The target is an HxlR family transcriptional regulator from Methanocaldococcaceae.

Target sequence: MENLLKLLAKKHVKEILQYLDTHGEVHFGQLHKDLNIHKGTLGNILDELVESEILNKRREETDALLPKTYYSLTNFGKRVLMVYKLCNALKKEDDTPIKIIYGDKVIASSY

Starting antibody Fv: VH: EVQLQQSGAELVRPGALVKLSCKASGFTFTEQIIHWVKQRPEQGLEWIGWIRPRNGITIYDPRFRGKASITADTSSNTAYLQLSSLTSEDAAVYYCATVITIGSVIYLYWGQGTTLTVSA VL: DIQMTQSPSSLFASLGGKVTITCKASQDILIVLAWFQHKPGKGPRLLIHYADTLQPGIPSRFSGSGSGRDYSFSISNLEPEDIATYYCLQFFGLSTFGGGTKLEIK

Structure prediction before any mutation:
Amino acid sequence: MENLLKLLAKKHVKEILQYLDTHGEVHFGQLHKDLNIHKGTLGNILDELVESEILNKRREETDALLPKTYYSLTNFGKRVLMVYKLCNALKKEDDTPIKIIYGDKVIASSY
Amino acid sequence: EVQLQQSGAELVRPGALVKLSCKASGFTFTEQIIHWVKQRPEQGLEWIGWIRPRNGITIYDPRFRGKASITADTSSNTAYLQLSSLTSEDAAVYYCATVITIGSVIYLYWGQGTTLTVSA
Amino acid sequence: DIQMTQSPSSLFASLGGKVTITCKASQDILIVLAWFQHKPGKGPRLLIHYADTLQPGIPSRFSGSGSGRDYSFSISNLEPEDIATYYCLQFFGLSTFGGGTKLEIK
């Protein structure tokens, strides 16, 4: 848990996950261009996200002589995006209670 | 060890047809794509296309459609490059190649090349 | 079709010197570019993958850079073994080699 929260708080991580949620499977060069993240920094972050099972990494034999590397969200990765939504909800100053529902059960409530 | 053994030099006449071979060993032939590349001293390197031996699917650079035909025989672990209607433009060294990825590392293996000479 | 324009077509340089080769693509290739060294009688050797990533075993005096349509490749501290023809390759679409650069050392 603590390692997951540290990873999700790293610079660029939210941006990468949201991009992949919107665009599906995308190759490394497209991520580099569209997010304007330094190649070395991007590669390191993507490797951490793959190691944490948040992303899939796929090398595809393509139309070309050399293979390309593609990244996509796992099912876990798609669910992890809820952390950012929860953070936004917690920032709101009103009396609306926040409930976390797993299946049909409330597993956590705010005041 | 990965090896690609190509057929020997060819001397052919204009208008003829030739079939070059590339025998693979040291890897599972049906699991790897075989590429063909043309090398001319003045024109450099040109990628011709590839074949997936498992199912025979091929892809060609548009410049080689109608000129090149790539096939494979999985019983002999051999890929072939057939060139038709030969001209002096086809005189070149032809390489076969395969790419094997282990983890994040890319290994590119080449055959020794086959010299094709086209003369009257 | 993606065209690759490689410059210069030939170079003369001194031992210990530095050379730079450029490739320009006809469209954005998103760093999907490699650099190869080719010596007679052998298949081309992959030096650099994804514009700037050195292959294992390649000396750090080889380097690459660029993005979009414009890419460059440099060799510093030139050695006699660097006499070869160098090619860029785009593999964003099908594969297109640049025209090549013959390097000679005097």

Every structure here is a prediction, and every outcome is inferred from those structures rather than measured.

We begin with L:D28W, which reduces predicted binding. (H: and L: mark the antibody's heavy and light chains, each numbered sequentially; target residues have no prefix.) The aspartate forms a salt bridge with K33, which tryptophan cannot do. Losing it may be the cause, but the variant cannot be placed reliably on the target, so its contacts are unknown. The starting design remains the running best.

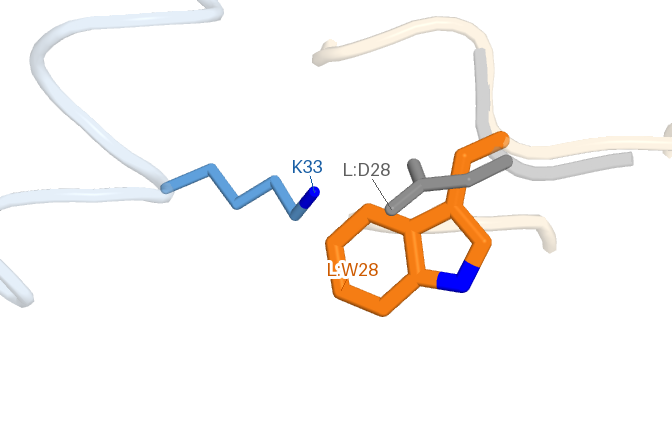
L:D28W beside K33, with the old side chain in gray, the new one in orange and the target in blue. In every panel, a dashed line is a polar contact in that particular model; the description keeps to bonds found in a majority of the models.

Next, H:I106E + L:L30A ranks about the same and is not kept. The glutamate retains the contact with P67 and adds a salt bridge to R59. The alanine still meets G29 and K33 but loses leucine's reach to H27 and Q30. A gain may be offsetting a loss, or neither may matter much.

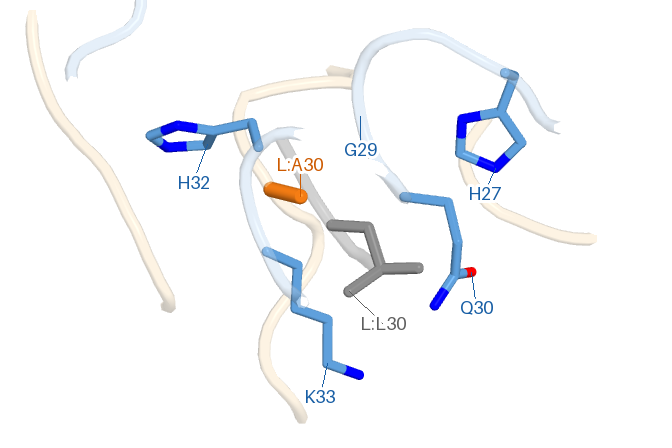
L:L30A with H27, G29, Q30, H32 and K33.

With H:G103E, predicted binding is essentially unchanged. The glycine's backbone hydrogen bond to R59 disappears, and the glutamate finds no lasting partner. Its neighbour H:S104 gains a hydrogen bond to K57, perhaps in compensation. We keep the glycine.

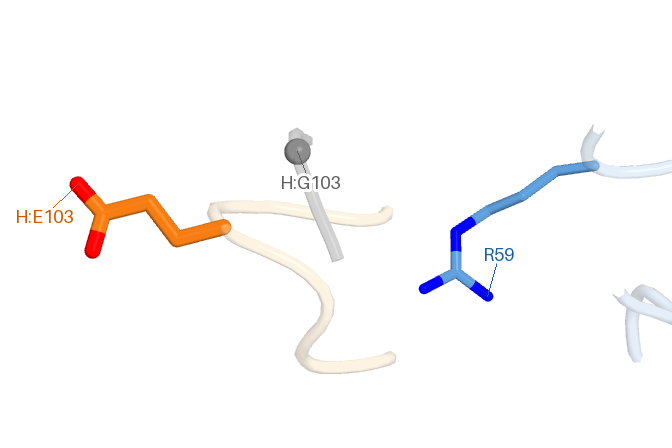
H:G103E beside R59.

H:E31I makes no real difference to the ranking and is set aside. The glutamate only grazes E61, and isoleucine makes no consistent contact, so this position seems too peripheral for either side chain to count.

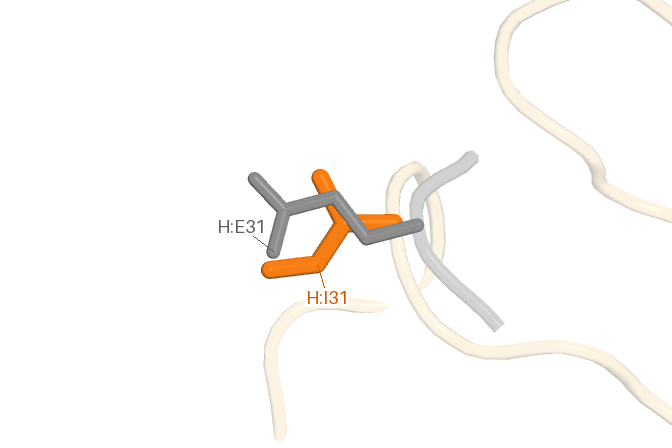
H:E31I, with no target residue near enough to draw.

The next step, L:G93R, gives a better predicted binder and becomes the running best. Glycine brushes A64 and K68, and arginine only brushes D63 and K68, so direct contacts do not explain the gain. Nearby, however, H:W47 now rests against A64, and the backbone of L:L94 hydrogen-bonds to D63, while L:L46, L:Y50 and L:D52 give up contacts. A better fit around the target's D63 loop is one possible reason, and a positive charge near that aspartate is another.

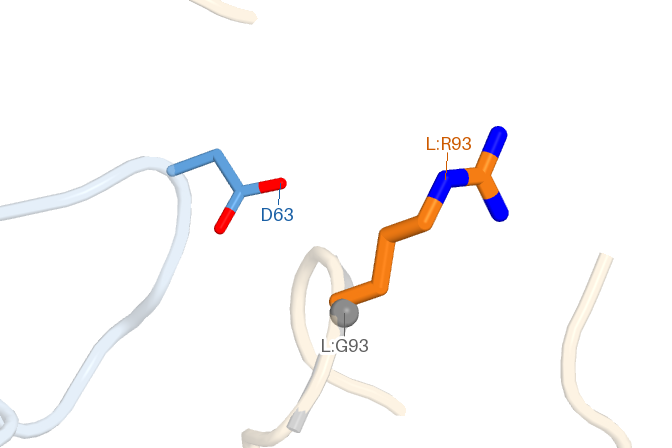
L:G93R beside D63.

On this design, H:T101I leaves the modelled interface no better or worse. Isoleucine lies against R59, as threonine does, and also reaches P67. L:Y50 recovers its hydrogen bond to the T69 backbone, and L:D52 its packing against K39. Extra contacts need not mean a better prediction, and the threonine stays.

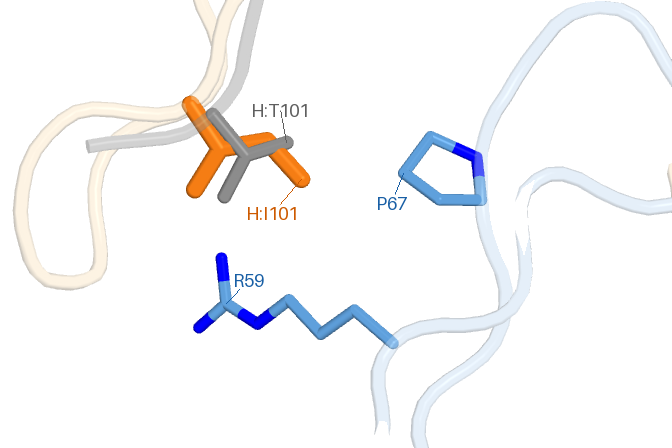
H:T101I with R59 and P67.

L:R93K ranks level with the running best. Lysine skims D63 and K68 just as arginine does, and those same L:Y50 and L:D52 contacts return. The benefit at this position may therefore come from something the two share, such as positive charge or a backbone less flexible than glycine's. Arginine is retained.

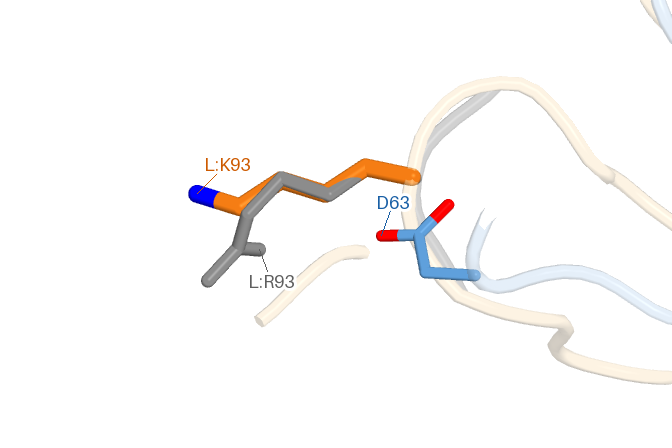
L:R93K beside D63.

After H:H35S, predicted binding is about the same. Histidine sits against L65, which the smaller serine hardly reaches. The surrounding bonds rearrange: H:W50 moves its hydrogen bond from the backbone of T62 to that of A64, H:R52 trades its E61 salt bridge for a bond to that residue's backbone, and H:S104 bonds to R59. These shifts may absorb the loss. The replacement is not carried forward.

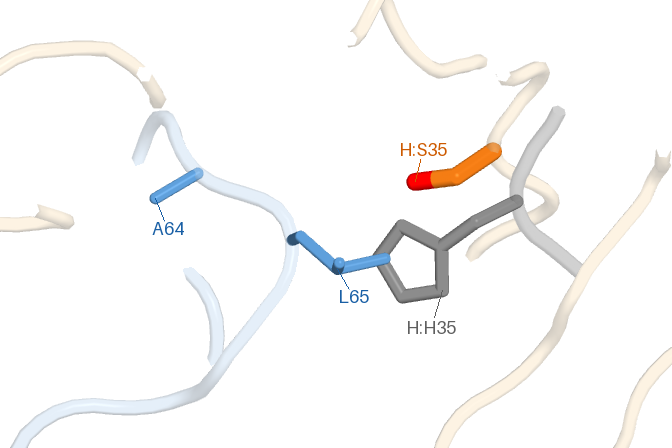
H:H35S with A64 and L65.

With L:I31L + L:F91Y, the modelled interface improves, and both replacements join the running best. Leucine keeps isoleucine's contacts with F28, H32 and K39 but not G29, while tyrosine lies against L66 and K68 just as phenylalanine does. The visible gains are elsewhere: L:L46 meets L66 again, and L:Y50 leaves K39 to settle against T69 and hydrogen-bond to its backbone. The light chain may be seated better, though we cannot credit either replacement alone.

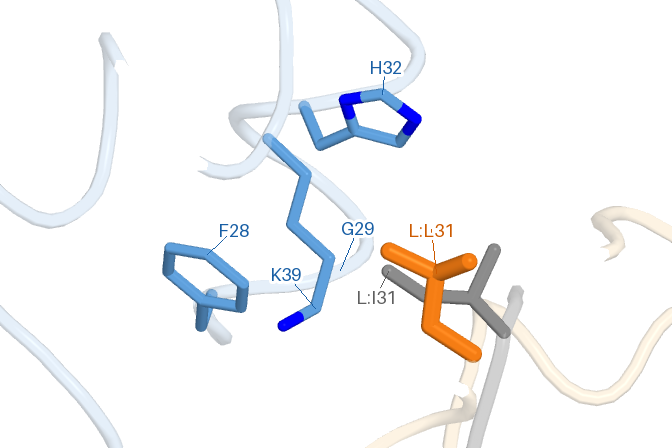
L:I31L with F28, G29, H32 and K39.

H:V99S + L:D28L is less likely to bind, by the model, and is dropped. Valine has only glancing contact with L65, L66 and P67, and serine still brushes L65 and P67. The clearer change is that leucine forfeits the salt bridge to K33. Together with the tryptophan result, this suggests that the aspartate matters, although the serine could share the blame.

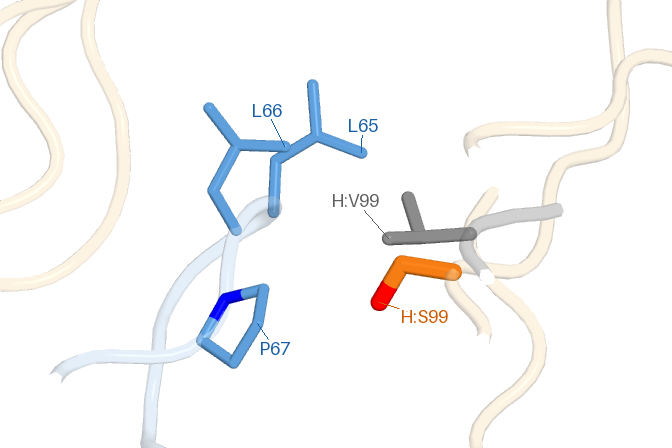
H:V99S with L65, L66 and P67.

L:T53D improves predicted binding and gives a new running best. Threonine makes only faint contact with K39, whereas aspartate forms a salt bridge with it, alongside the one from L:D52. L:Y50 also gains contact with K68. The likely reason is a closer match between the acidic light-chain loop and the positively charged K39.

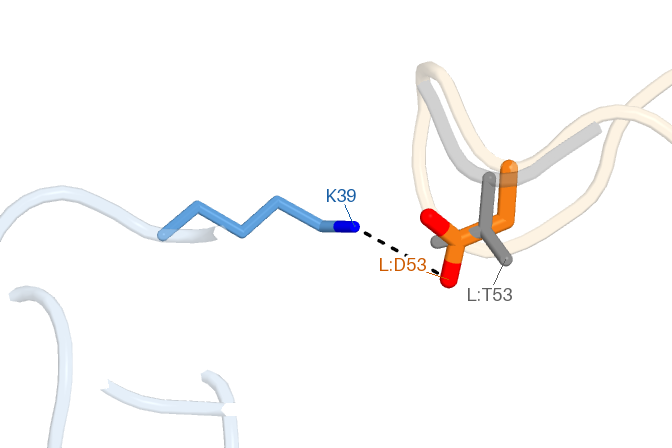
L:T53D beside K39.

At the same position, L:D53Q ranks far worse. Glutamine is polar but neutral, and the salt bridge fades to a passing contact with K39. A new hydrogen bond from the L:Y50 backbone to that lysine does not make up for it. Threonine and glutamine both trail aspartate, which points to charge as the useful feature. The aspartate stays.

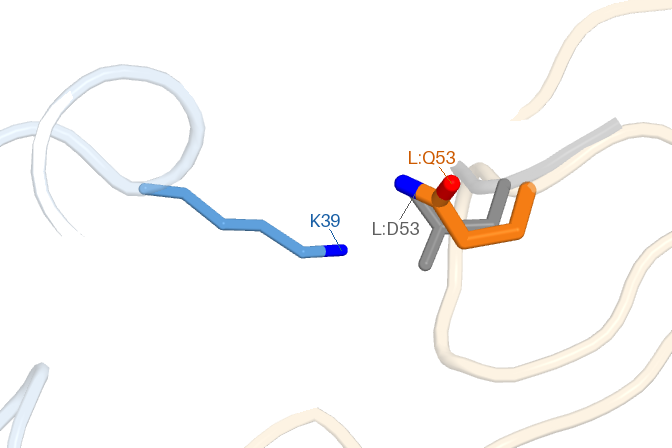
L:D53Q beside K39.

For L:F92Y, the ranking holds roughly steady, and we keep phenylalanine. Both residues hydrogen-bond to K68 through their backbone, so an extra hydroxyl on the ring presumably has little to add.

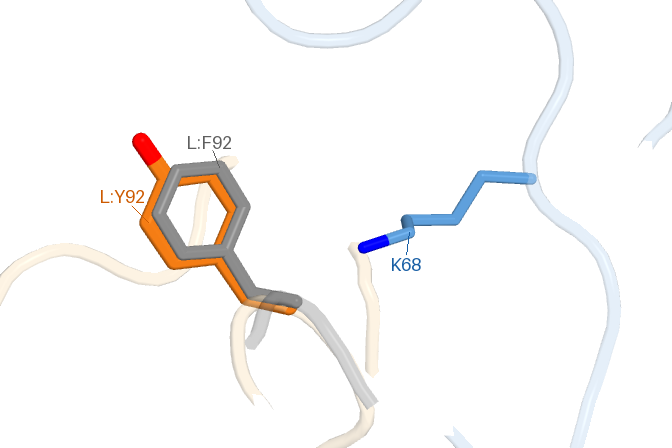
L:F92Y beside K68.

L:Y91N is about as good a predicted binder as the running best. Tyrosine leans on L66 and K68. Asparagine keeps the L66 contact, hydrogen-bonds to the backbones of L65 and L66, and bonds to K68 through its own backbone. H:H35 also gains a bond to the L65 backbone, while L:L89 loses touch with L66. Polar bonds appear able to stand in for aromatic packing here, but tyrosine remains in the design.

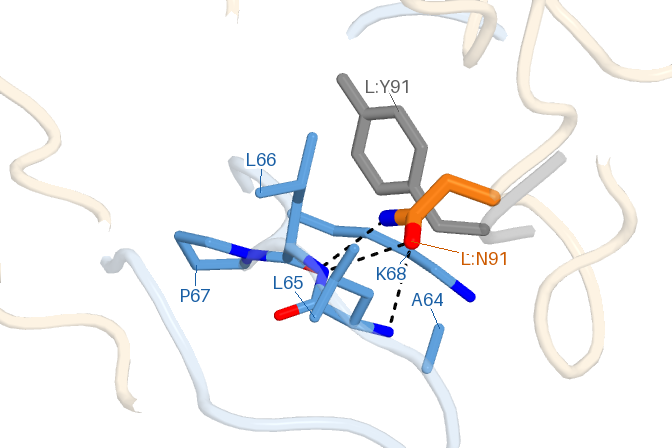
L:Y91N with A64, L65, L66, P67 and K68.

With L:L30D + L:V32S, the modelled interface deteriorates sharply, and the pair is discarded. Aspartate gains a salt bridge to K33 but sacrifices leucine's packing across G29, Q30 and K33. Serine scarcely reaches K68, where valine fits closely, and L:Y50 loses its K68 contact too. The lost packing probably outweighs the new charge pair, though this step cannot separate the two replacements.

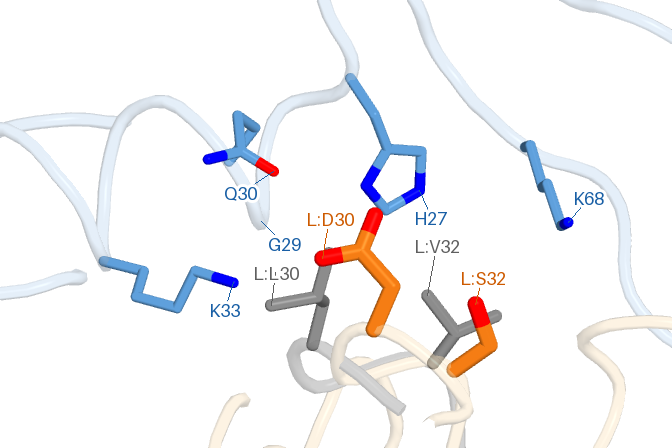
L:L30D + L:V32S with H27, G29, Q30, K33 and K68.

The best design overall is thus L:I31L + L:T53D + L:F91Y + L:G93R, with the heavy chain untouched. It ranks far better than the start, and its interface is predicted with moderate confidence.

Final sequence: VH: EVQLQQSGAELVRPGALVKLSCKASGFTFTEQIIHWVKQRPEQGLEWIGWIRPRNGITIYDPRFRGKASITADTSSNTAYLQLSSLTSEDAAVYYCATVITIGSVIYLYWGQGTTLTVSA VL: DIQMTQSPSSLFASLGGKVTITCKASQDILLVLAWFQHKPGKGPRLLIHYADDLQPGIPSRFSGSGSGRDYSFSISNLEPEDIATYYCLQYFRLSTFGGGTKLEIK

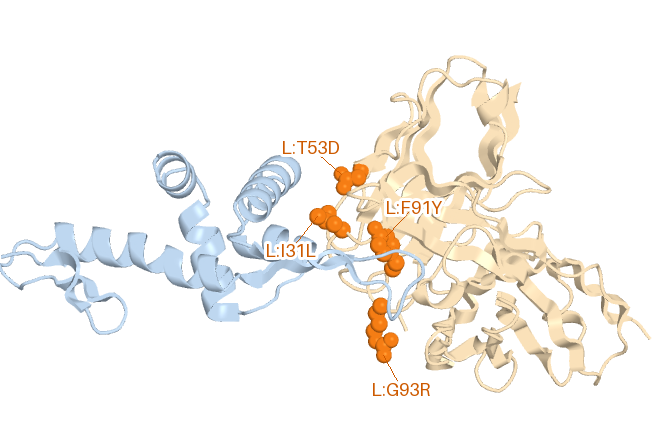
The whole final complex, with the target in pale blue, the binder in pale orange and the replaced side chains as orange spheres.

So what does this target want? The predictions favor acidic side chains facing its helical lysines: L:D52 and L:D53 at K39, and L:D28 at K33. The evidence is clearest for L:D53. They also favor nonpolar side chains close by, with L:L30 and L:L31 against the helices and L:V32 against K68, while L:Y50 spans H27, F28, K68 and T69.

In the model, the target's loop from E61 to P67 is held by both chains, largely through aromatic and aliphatic residues such as H:W47, H:W50, L:F36, L:L46 and L:L89, which no step tests directly. Around this loop there is some freedom: asparagine can stand in for L:Y91, and lysine for L:R93, where glycine ranks worse.

The changes to avoid, by these predictions, are neutral residues in place of L:D53 or L:D28, and the joint exchange of L:L30 and L:V32 for small polar residues, even when it brings a new salt bridge.